# Fitting a nanobody to the ribonuclease VapC

The surface of VapC that this nanobody covers takes in the start of the chain, short stretches of strand, and neighbouring helices and loops. It mixes hydrophobic side chains with charged ones and exposed backbone. The target comes from a bacterium of the Terrabacteria group, and its sequence may represent a single domain.

Target sequence: MSLLADTSGVLVLLDADHALHHAARSLLEREVLIVPSSILGEVDYLANARLGAQTARAFLEDTVTGAYDFVQVELEDMRRALALMQQYRDAHIGFVDASIVALAERYRLRRILTLDSRHFSLFRPAGLGHLELLP

Starting nanobody: DVQLQESGGGLVQAGGSLRLSCAASGSVDDFRFMGWWRQAPGKEREFVARISKKGTTRLADSVKGRFTISIDSAENTLALQMNRLKPEDTAVYYCFAYNLRAYWGQGTQVTVSS

Here is the predicted structure of the unmutated complex.
Amino acid sequence: MSLLADTSGVLVLLDADHALHHAARSLLEREVLIVPSSILGEVDYLANARLGAQTARAFLEDTVTGAYDFVQVELEDMRRALALMQQYRDAHIGFVDASIVALAERYRLRRILTLDSRHFSLFRPAGLGHLELLP
Amino acid sequence: DVQLQESGGGLVQAGGSLRLSCAASGSVDDFRFMGWWRQAPGKEREFVARISKKGTTRLADSVKGRFTISIDSAENTLALQMNRLKPEDTAVYYCFAYNLRAYWGQGTQVTVSS
């Protein structure tokens, strides 16, 4: 079983003081966390700003050592993300959210670790129906 | 299509040891993760252990310190070494392999008598 993460989902995992931290951590007992390449810059920036440099480095270490599964956003995914951003332009969907949906479509990954339920609930990914948003 | 076959299950006295093996029809190096789940009678299937392609391991709290998971690339097998077995470890143990989707074996019975 697997969870595709966005930035907010990763930050909850990293922040021991967050109200949903333990709920998110308990999912990793049963799930493989998938880190898309498109969130790395935002996670690094926000983790440094909010949680400290040691925490930001620990996240990258877990990703590079294979504690998390890492998936590249390819040009194919970027083309699909642009189409999604156009389709949902009234909701002001950004590239990172659209790239996660593009990966969800390509790999048939229904389950998303996120706190951004409003944006992700709007998507109807090709071939998947609705995304399952967790925690 | 990926085929997984468990072996090494059986009956053992409490405090004893067993080693489970899982053979894959493809290379074990092609999976991002491999692991073990178990299902006791009347219970839901539960996570036991997983290992990443890079060797990072995760074990359930209930088995930490007693079980060890490993991949032998030369033998093309996943293994679970189970030490200090307890009656509550009695279950069907399933091998799984993961490459963005999960593949499951048929299971092997482990029975720990008191």

All structures and outcomes here are model predictions, not experimental measurements. Numbering runs sequentially along each chain rather than by an antibody scheme. Each trial mutates the binder and is compared with the baseline, the best design so far.

## The CDR loops across the surface

Trial 1 is Arg32Ser/Arg50Phe/Arg58Leu. In CDR1, Arg32 forms a salt bridge with target Asp69 and a hydrogen bond to the Phe70 backbone. In CDR2, Arg50 hydrogen-bonds to the backbone of target Leu28 and Glu31, while Arg58 sits near the like-charged target Arg25. How would these mutations change the interaction?

Prediction: They would weaken it greatly. The model cannot place the binder reliably. Lost polar contacts may outweigh any relief from repulsion.

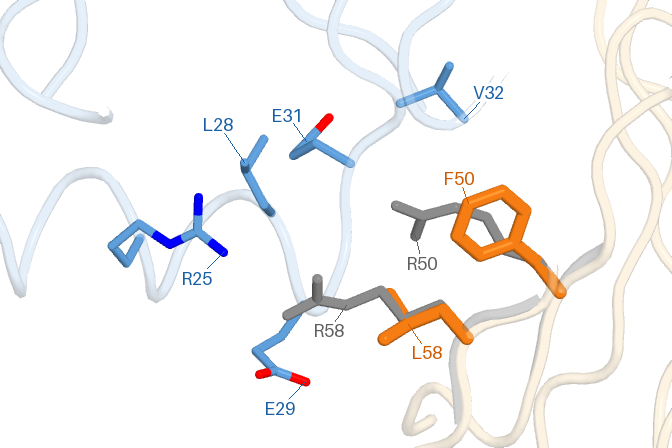
Arg50Phe/Arg58Leu laid onto the baseline pose near target Arg25, Leu28 and Glu31, with old side chains gray, new ones orange and target residues blue. These views use one predicted model apiece and draw its polar contacts as dashes; a bond that most other predictions lack is treated as absent in the text.

Trial 2 is Lys54Asp/Tyr98Lys/Leu100Asp. CDR2's Lys54 hydrogen-bonds to the target's Val64 backbone and touches Thr65. In CDR3, Tyr98 lies against target Ser2, Val32 and Asp69, and Leu100 against target Tyr107. Would this make the binder better?

Prediction: Probably not; it looks far worse. No clear binding mode emerges, perhaps because charges suit the partly hydrophobic surface beneath CDR3 poorly.

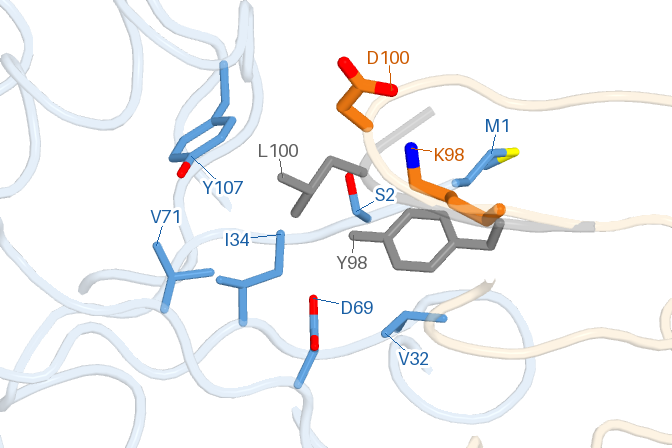
Tyr98Lys/Leu100Asp laid onto the baseline pose near target Val32, Asp69 and Tyr107.

Trial 3, Ala102Asp, changes a CDR3 residue that only grazes target Met1. What consequence does it have for binding?

Prediction: Binding becomes weaker. The pose is uncertain, and alanine's faint contact doesn't explain why.

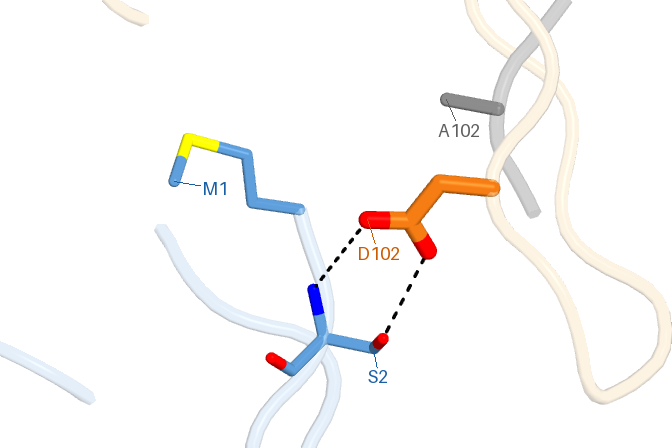
Ala102Asp beside target Met1 and Ser2.

Trial 4 is Arg32Thr/Phe33Ser/Lys54Arg. Arg32 pairs with target Asp69, its CDR1 neighbour Phe33 rests on target Val32, Tyr68 and Asp69, and Lys54 meets target Val64 and Thr65. How would the interaction change?

Prediction: It would be much weaker. The binder has no dependable placement, plausibly because CDR1 gives up both a salt bridge and an aromatic ring.

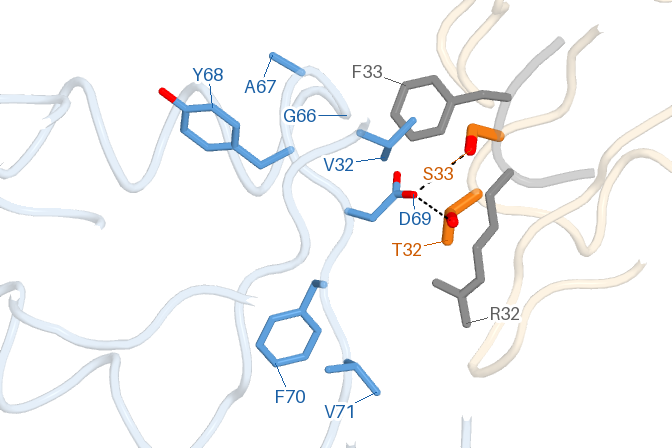
Arg32Thr/Phe33Ser near target Val32, Tyr68, Asp69 and Phe70.

Trial 5 is Arg58Lys/Leu100Phe/Ala102Asp. The original residues sit by target Arg25, Tyr107 and Met1, respectively. Would the combination improve the binder?

Prediction: Probably, yes, and it becomes the baseline. Lys58 touches target Glu29, Phe100 spans target Val71, Tyr107 and Leu109, and Asp102 hydrogen-bonds to the target's Met1 backbone. Binder Phe96 also reaches Met1, while Tyr98 trades its contact with target Val32 for a hydrogen bond to Ser2. Fuller hydrophobic coverage may help, but no mutation can take sole credit. Since Ala102Asp alone fares worse, its effect may depend on context.

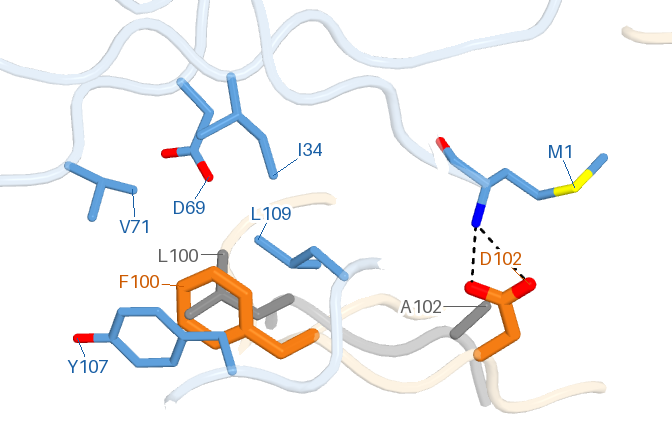
Leu100Phe/Ala102Asp with target Met1, Val71, Tyr107 and Leu109.

## Around target Val32 and Ile34

Trial 6 is Phe33Pro/Arg50Met/Ser52Gly. Phe33 contacts target Val32 and Asp69, Arg50 now leans on Val32 too, and CDR2's Ser52 brushes target Thr65 and Gly66. What happens to binding?

Prediction: It becomes much weaker. The model finds no convincing pose. Besides removing side-chain contacts, proline and glycine could alter the loops' shapes.

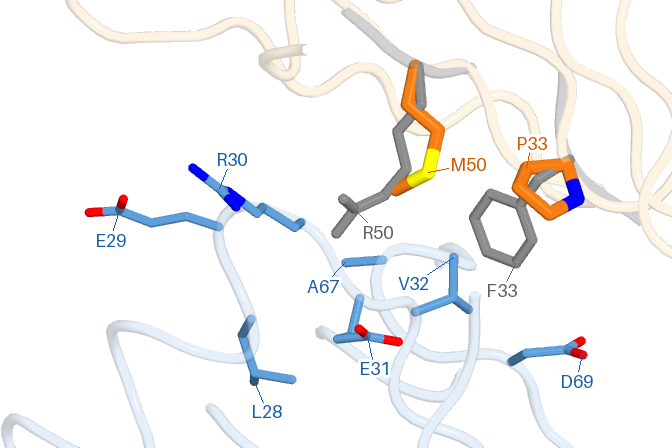
Phe33Pro/Arg50Met laid onto the baseline pose near target Glu31, Val32 and Asp69.

Trial 7 is Tyr98Trp/Phe100Leu/Asp102Glu. Tyr98 hydrogen-bonds to target Ser2, Phe100 covers target Val71, Tyr107 and Leu109, and Asp102 holds the target's Met1 backbone. How would these mutations affect the interaction?

Prediction: They would weaken it sharply. Trp98 touches target Ser2, Ile34 and Leu109 and hydrogen-bonds to Asp69, Glu102 keeps the backbone bond, and Lys58 gains a salt bridge to target Glu29. However, Leu100 reaches only target Tyr107, and Arg50 leaves target Val32. The lost packing may outweigh the gains.

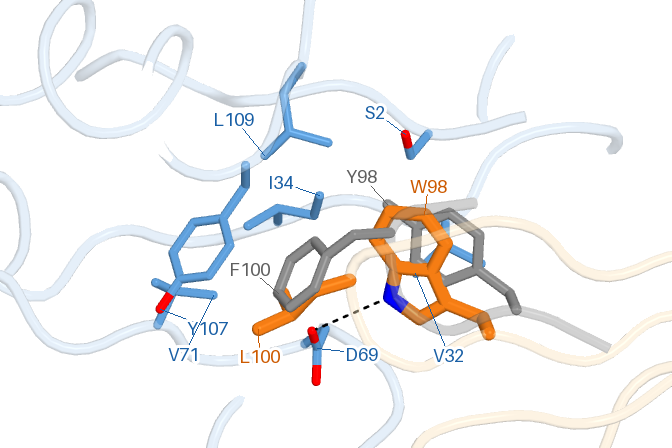
Tyr98Trp/Phe100Leu with target Ile34, Val71, Tyr107 and Leu109.

Trial 8, Arg50Lys, swaps the residue against target Val32 while keeping its charge. Would that make a better binder?

Prediction: Probably not; it looks far worse. The pose becomes unreliable, suggesting that charge alone cannot replace arginine's flat, hydrogen-bonding guanidinium group.

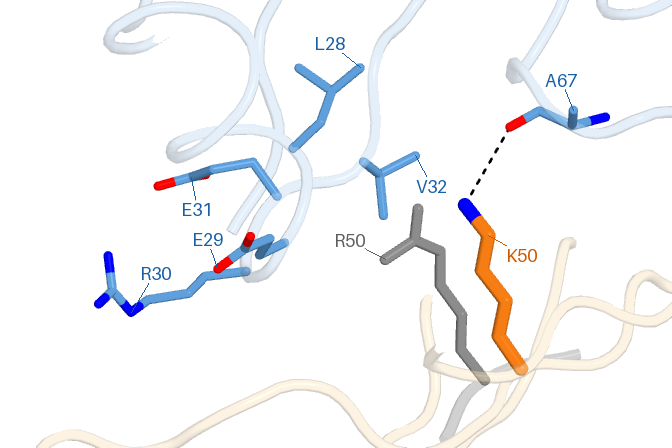
Arg50Lys beside target Leu28 through Val32.

Trial 9 is Tyr98Trp alone, replacing the ring that touches and hydrogen-bonds to target Ser2. What is the consequence for binding?

Prediction: Binding becomes stronger, and the mutation joins the baseline. Trp98 lies across target Ser2, Val32, Ile34 and Asp69, so its larger ring probably covers this patch more fully. Trial 7's loss therefore likely involves Phe100Leu, Asp102Glu or both.

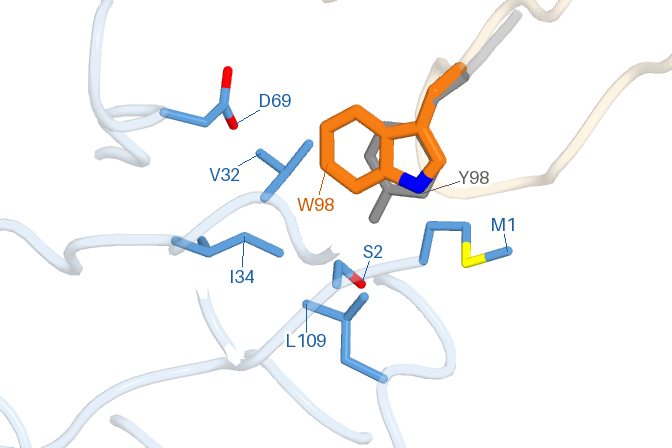
Tyr98Trp with target Ser2, Val32, Ile34 and Asp69.

## CDR2 and the target's helix ends

Trial 10 is Arg50Ala/Lys54Arg/Phe100Leu. Arg50 now just skims target Leu28 through Val32, Lys54 bonds to the target's Val64 backbone, and Phe100 nestles among target Ile34, Val71, Tyr107 and Leu109. How would the interaction respond?

Prediction: It would weaken greatly. No trustworthy pose remains. Shrinking residues 50 and 100 could each contribute, though the trial cannot separate the mutations.

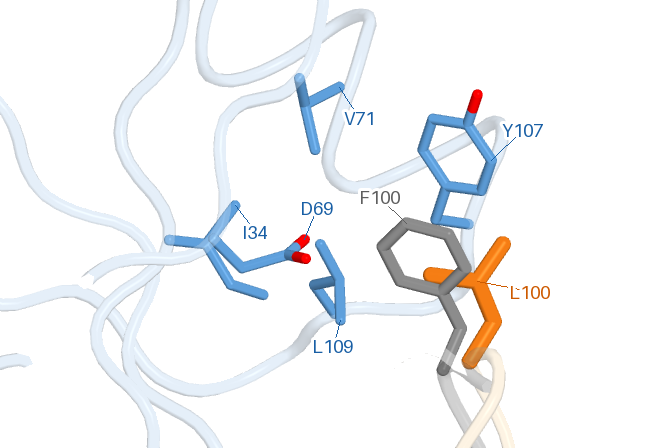
Phe100Leu laid onto the baseline pose near target Ile34, Val71, Tyr107 and Leu109.

Trial 11, Arg50Ser, changes only that arginine, with its light touch on target Leu28 through Val32. Would the binder improve?

Prediction: Probably not; it looks much worse. Placement is again uncertain. Such faint contacts don't explain the loss, though arginine might complement nearby target Glu29 and Glu31 or support the binder's own structure.

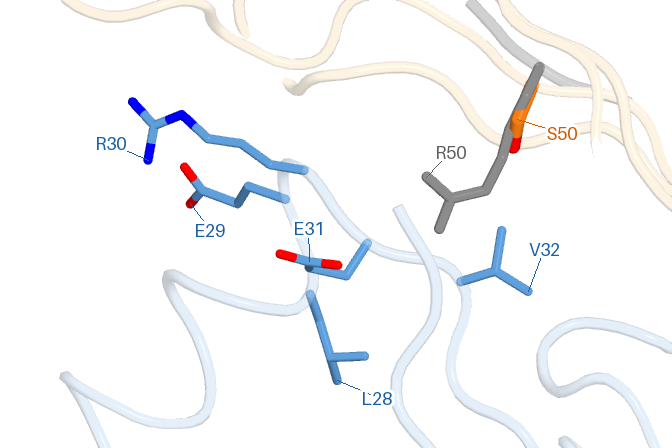
Arg50Ser beside target Leu28 through Val32.

Trial 12 is Lys54Leu/Phe96Trp. Lys54 hydrogen-bonds to the target's Val64 backbone, and CDR3's Phe96 touches target Met1. What does the pair do to binding?

Prediction: Binding becomes stronger, and both mutations carry forward. Leu54 rests on target Thr65, Trp96 meets target Val32, and Ser52 gains a hydrogen bond to the target's Gly66 backbone. Improved nonpolar packing is a plausible cause, from either mutation or both.

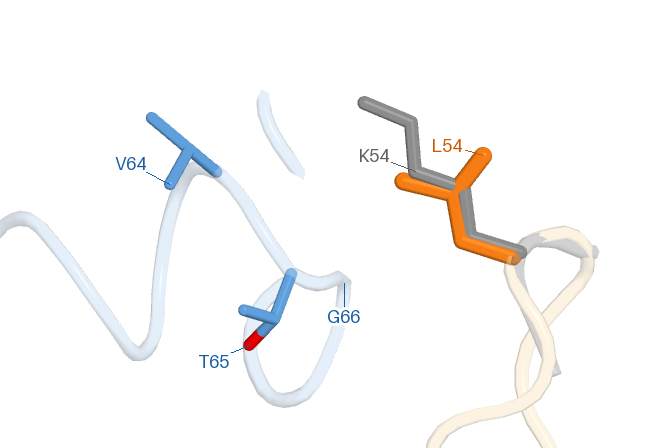
Lys54Leu with target Val64, Thr65 and Gly66.

## The target's N-terminus and Gly66 loop

Trial 13, Trp98His, replaces the ring spanning target Ser2, Val32, Ile34 and Asp69. How would it change the interaction?

Prediction: It would weaken it greatly. His98 offers only a hydrogen bond to target Ser2. Binder Ser52 loses its backbone bond, while Arg101 moves away from the like-charged target Arg108. The smaller, more polar ring probably leaves the hydrophobic patch uncovered.

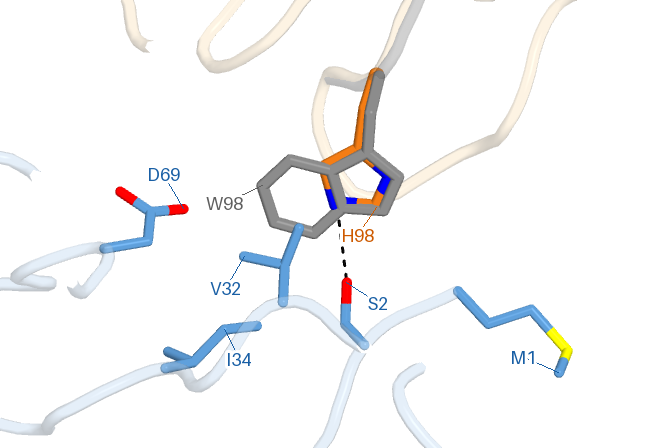
Trp98His with target Ser2, Val32, Ile34 and Asp69.

Trial 14, Asp102Phe, exchanges the residue hydrogen-bonded to the target's Met1 backbone. Would this make the binder better?

Prediction: Probably not; it looks far worse. The binder adopts a different pose, with Phe102 against target Glu61, Asp62, Thr65 and Ala67. A bulky side chain unable to hydrogen-bond may not fit the earlier arrangement.

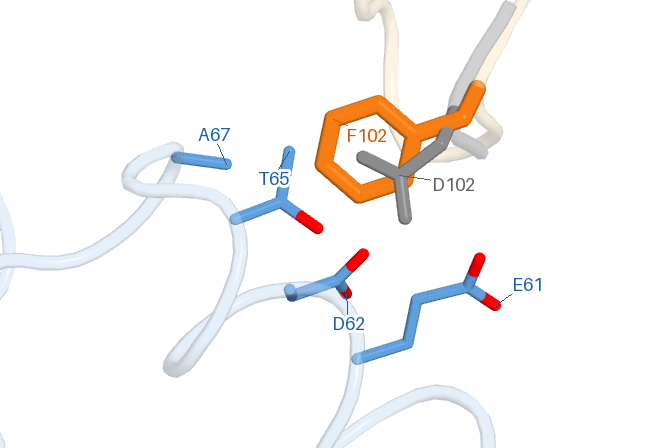
Asp102Phe near target Glu61, Asp62, Thr65 and Ala67, with the old binder laid onto the new pose.

Trial 15 is Phe33Tyr/Lys58Asn. Phe33 sits against target Val32 and Asp69, and Lys58 against target Glu29. What consequence does this have for binding?

Prediction: Essentially none, so the baseline stays. Tyr33 keeps the ring contacts and adds hydrogen bonds to the backbone of target Gly66, Tyr68 and Asp69. Binder Thr56 reaches Gly66, and Arg101 leaves target Arg108. But Asn58 makes no steady contact and Ser52 loses its bond, so gains and losses may cancel.

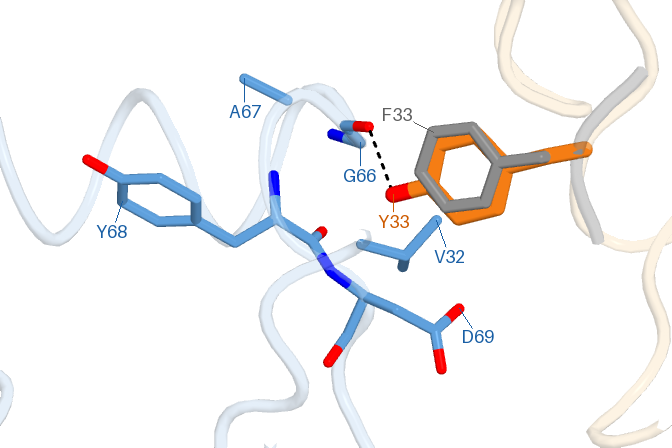
Phe33Tyr with target Val32, Gly66, Tyr68 and Asp69.

## The whole interface

The best design comes from trial 12. It carries Lys54Leu/Arg58Lys/Phe96Trp/Tyr98Trp/Leu100Phe/Ala102Asp, has a confidently modelled interface, and is predicted to be far better than the start.

Final nanobody: DVQLQESGGGLVQAGGSLRLSCAASGSVDDFRFMGWWRQAPGKEREFVARISKLGTTKLADSVKGRFTISIDSAENTLALQMNRLKPEDTAVYYCWAWNFRDYWGQGTQVTVSS

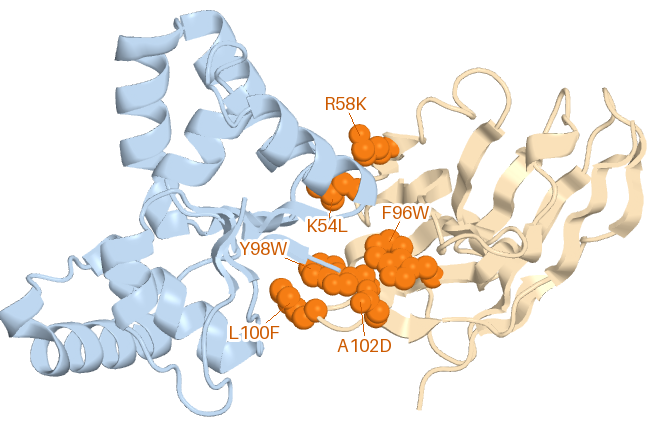
The final complex, with the target pale blue, the binder pale orange and side chains that differ from the start as orange spheres.

The predictions favor large aromatic side chains in CDR3. Trp98 over target Val32 and Ile34 has the most direct support. Phe100, among target Ile34, Val71, Tyr107 and Leu109, and Trp96, on target Val32, belong to favorable combinations, as do CDR2's Leu54 and Lys58.

Around this core, they favor keeping binder Arg32 paired with target Asp69, an aromatic ring at position 33, and Asp102 at the target's Met1 backbone in this final setting. They also favor Arg50 despite its faint contacts, since every variant replacing it fares far worse, even lysine. They argue against smaller or charged side chains at binder positions 98 and 100, and against a bulky hydrophobic one at 102.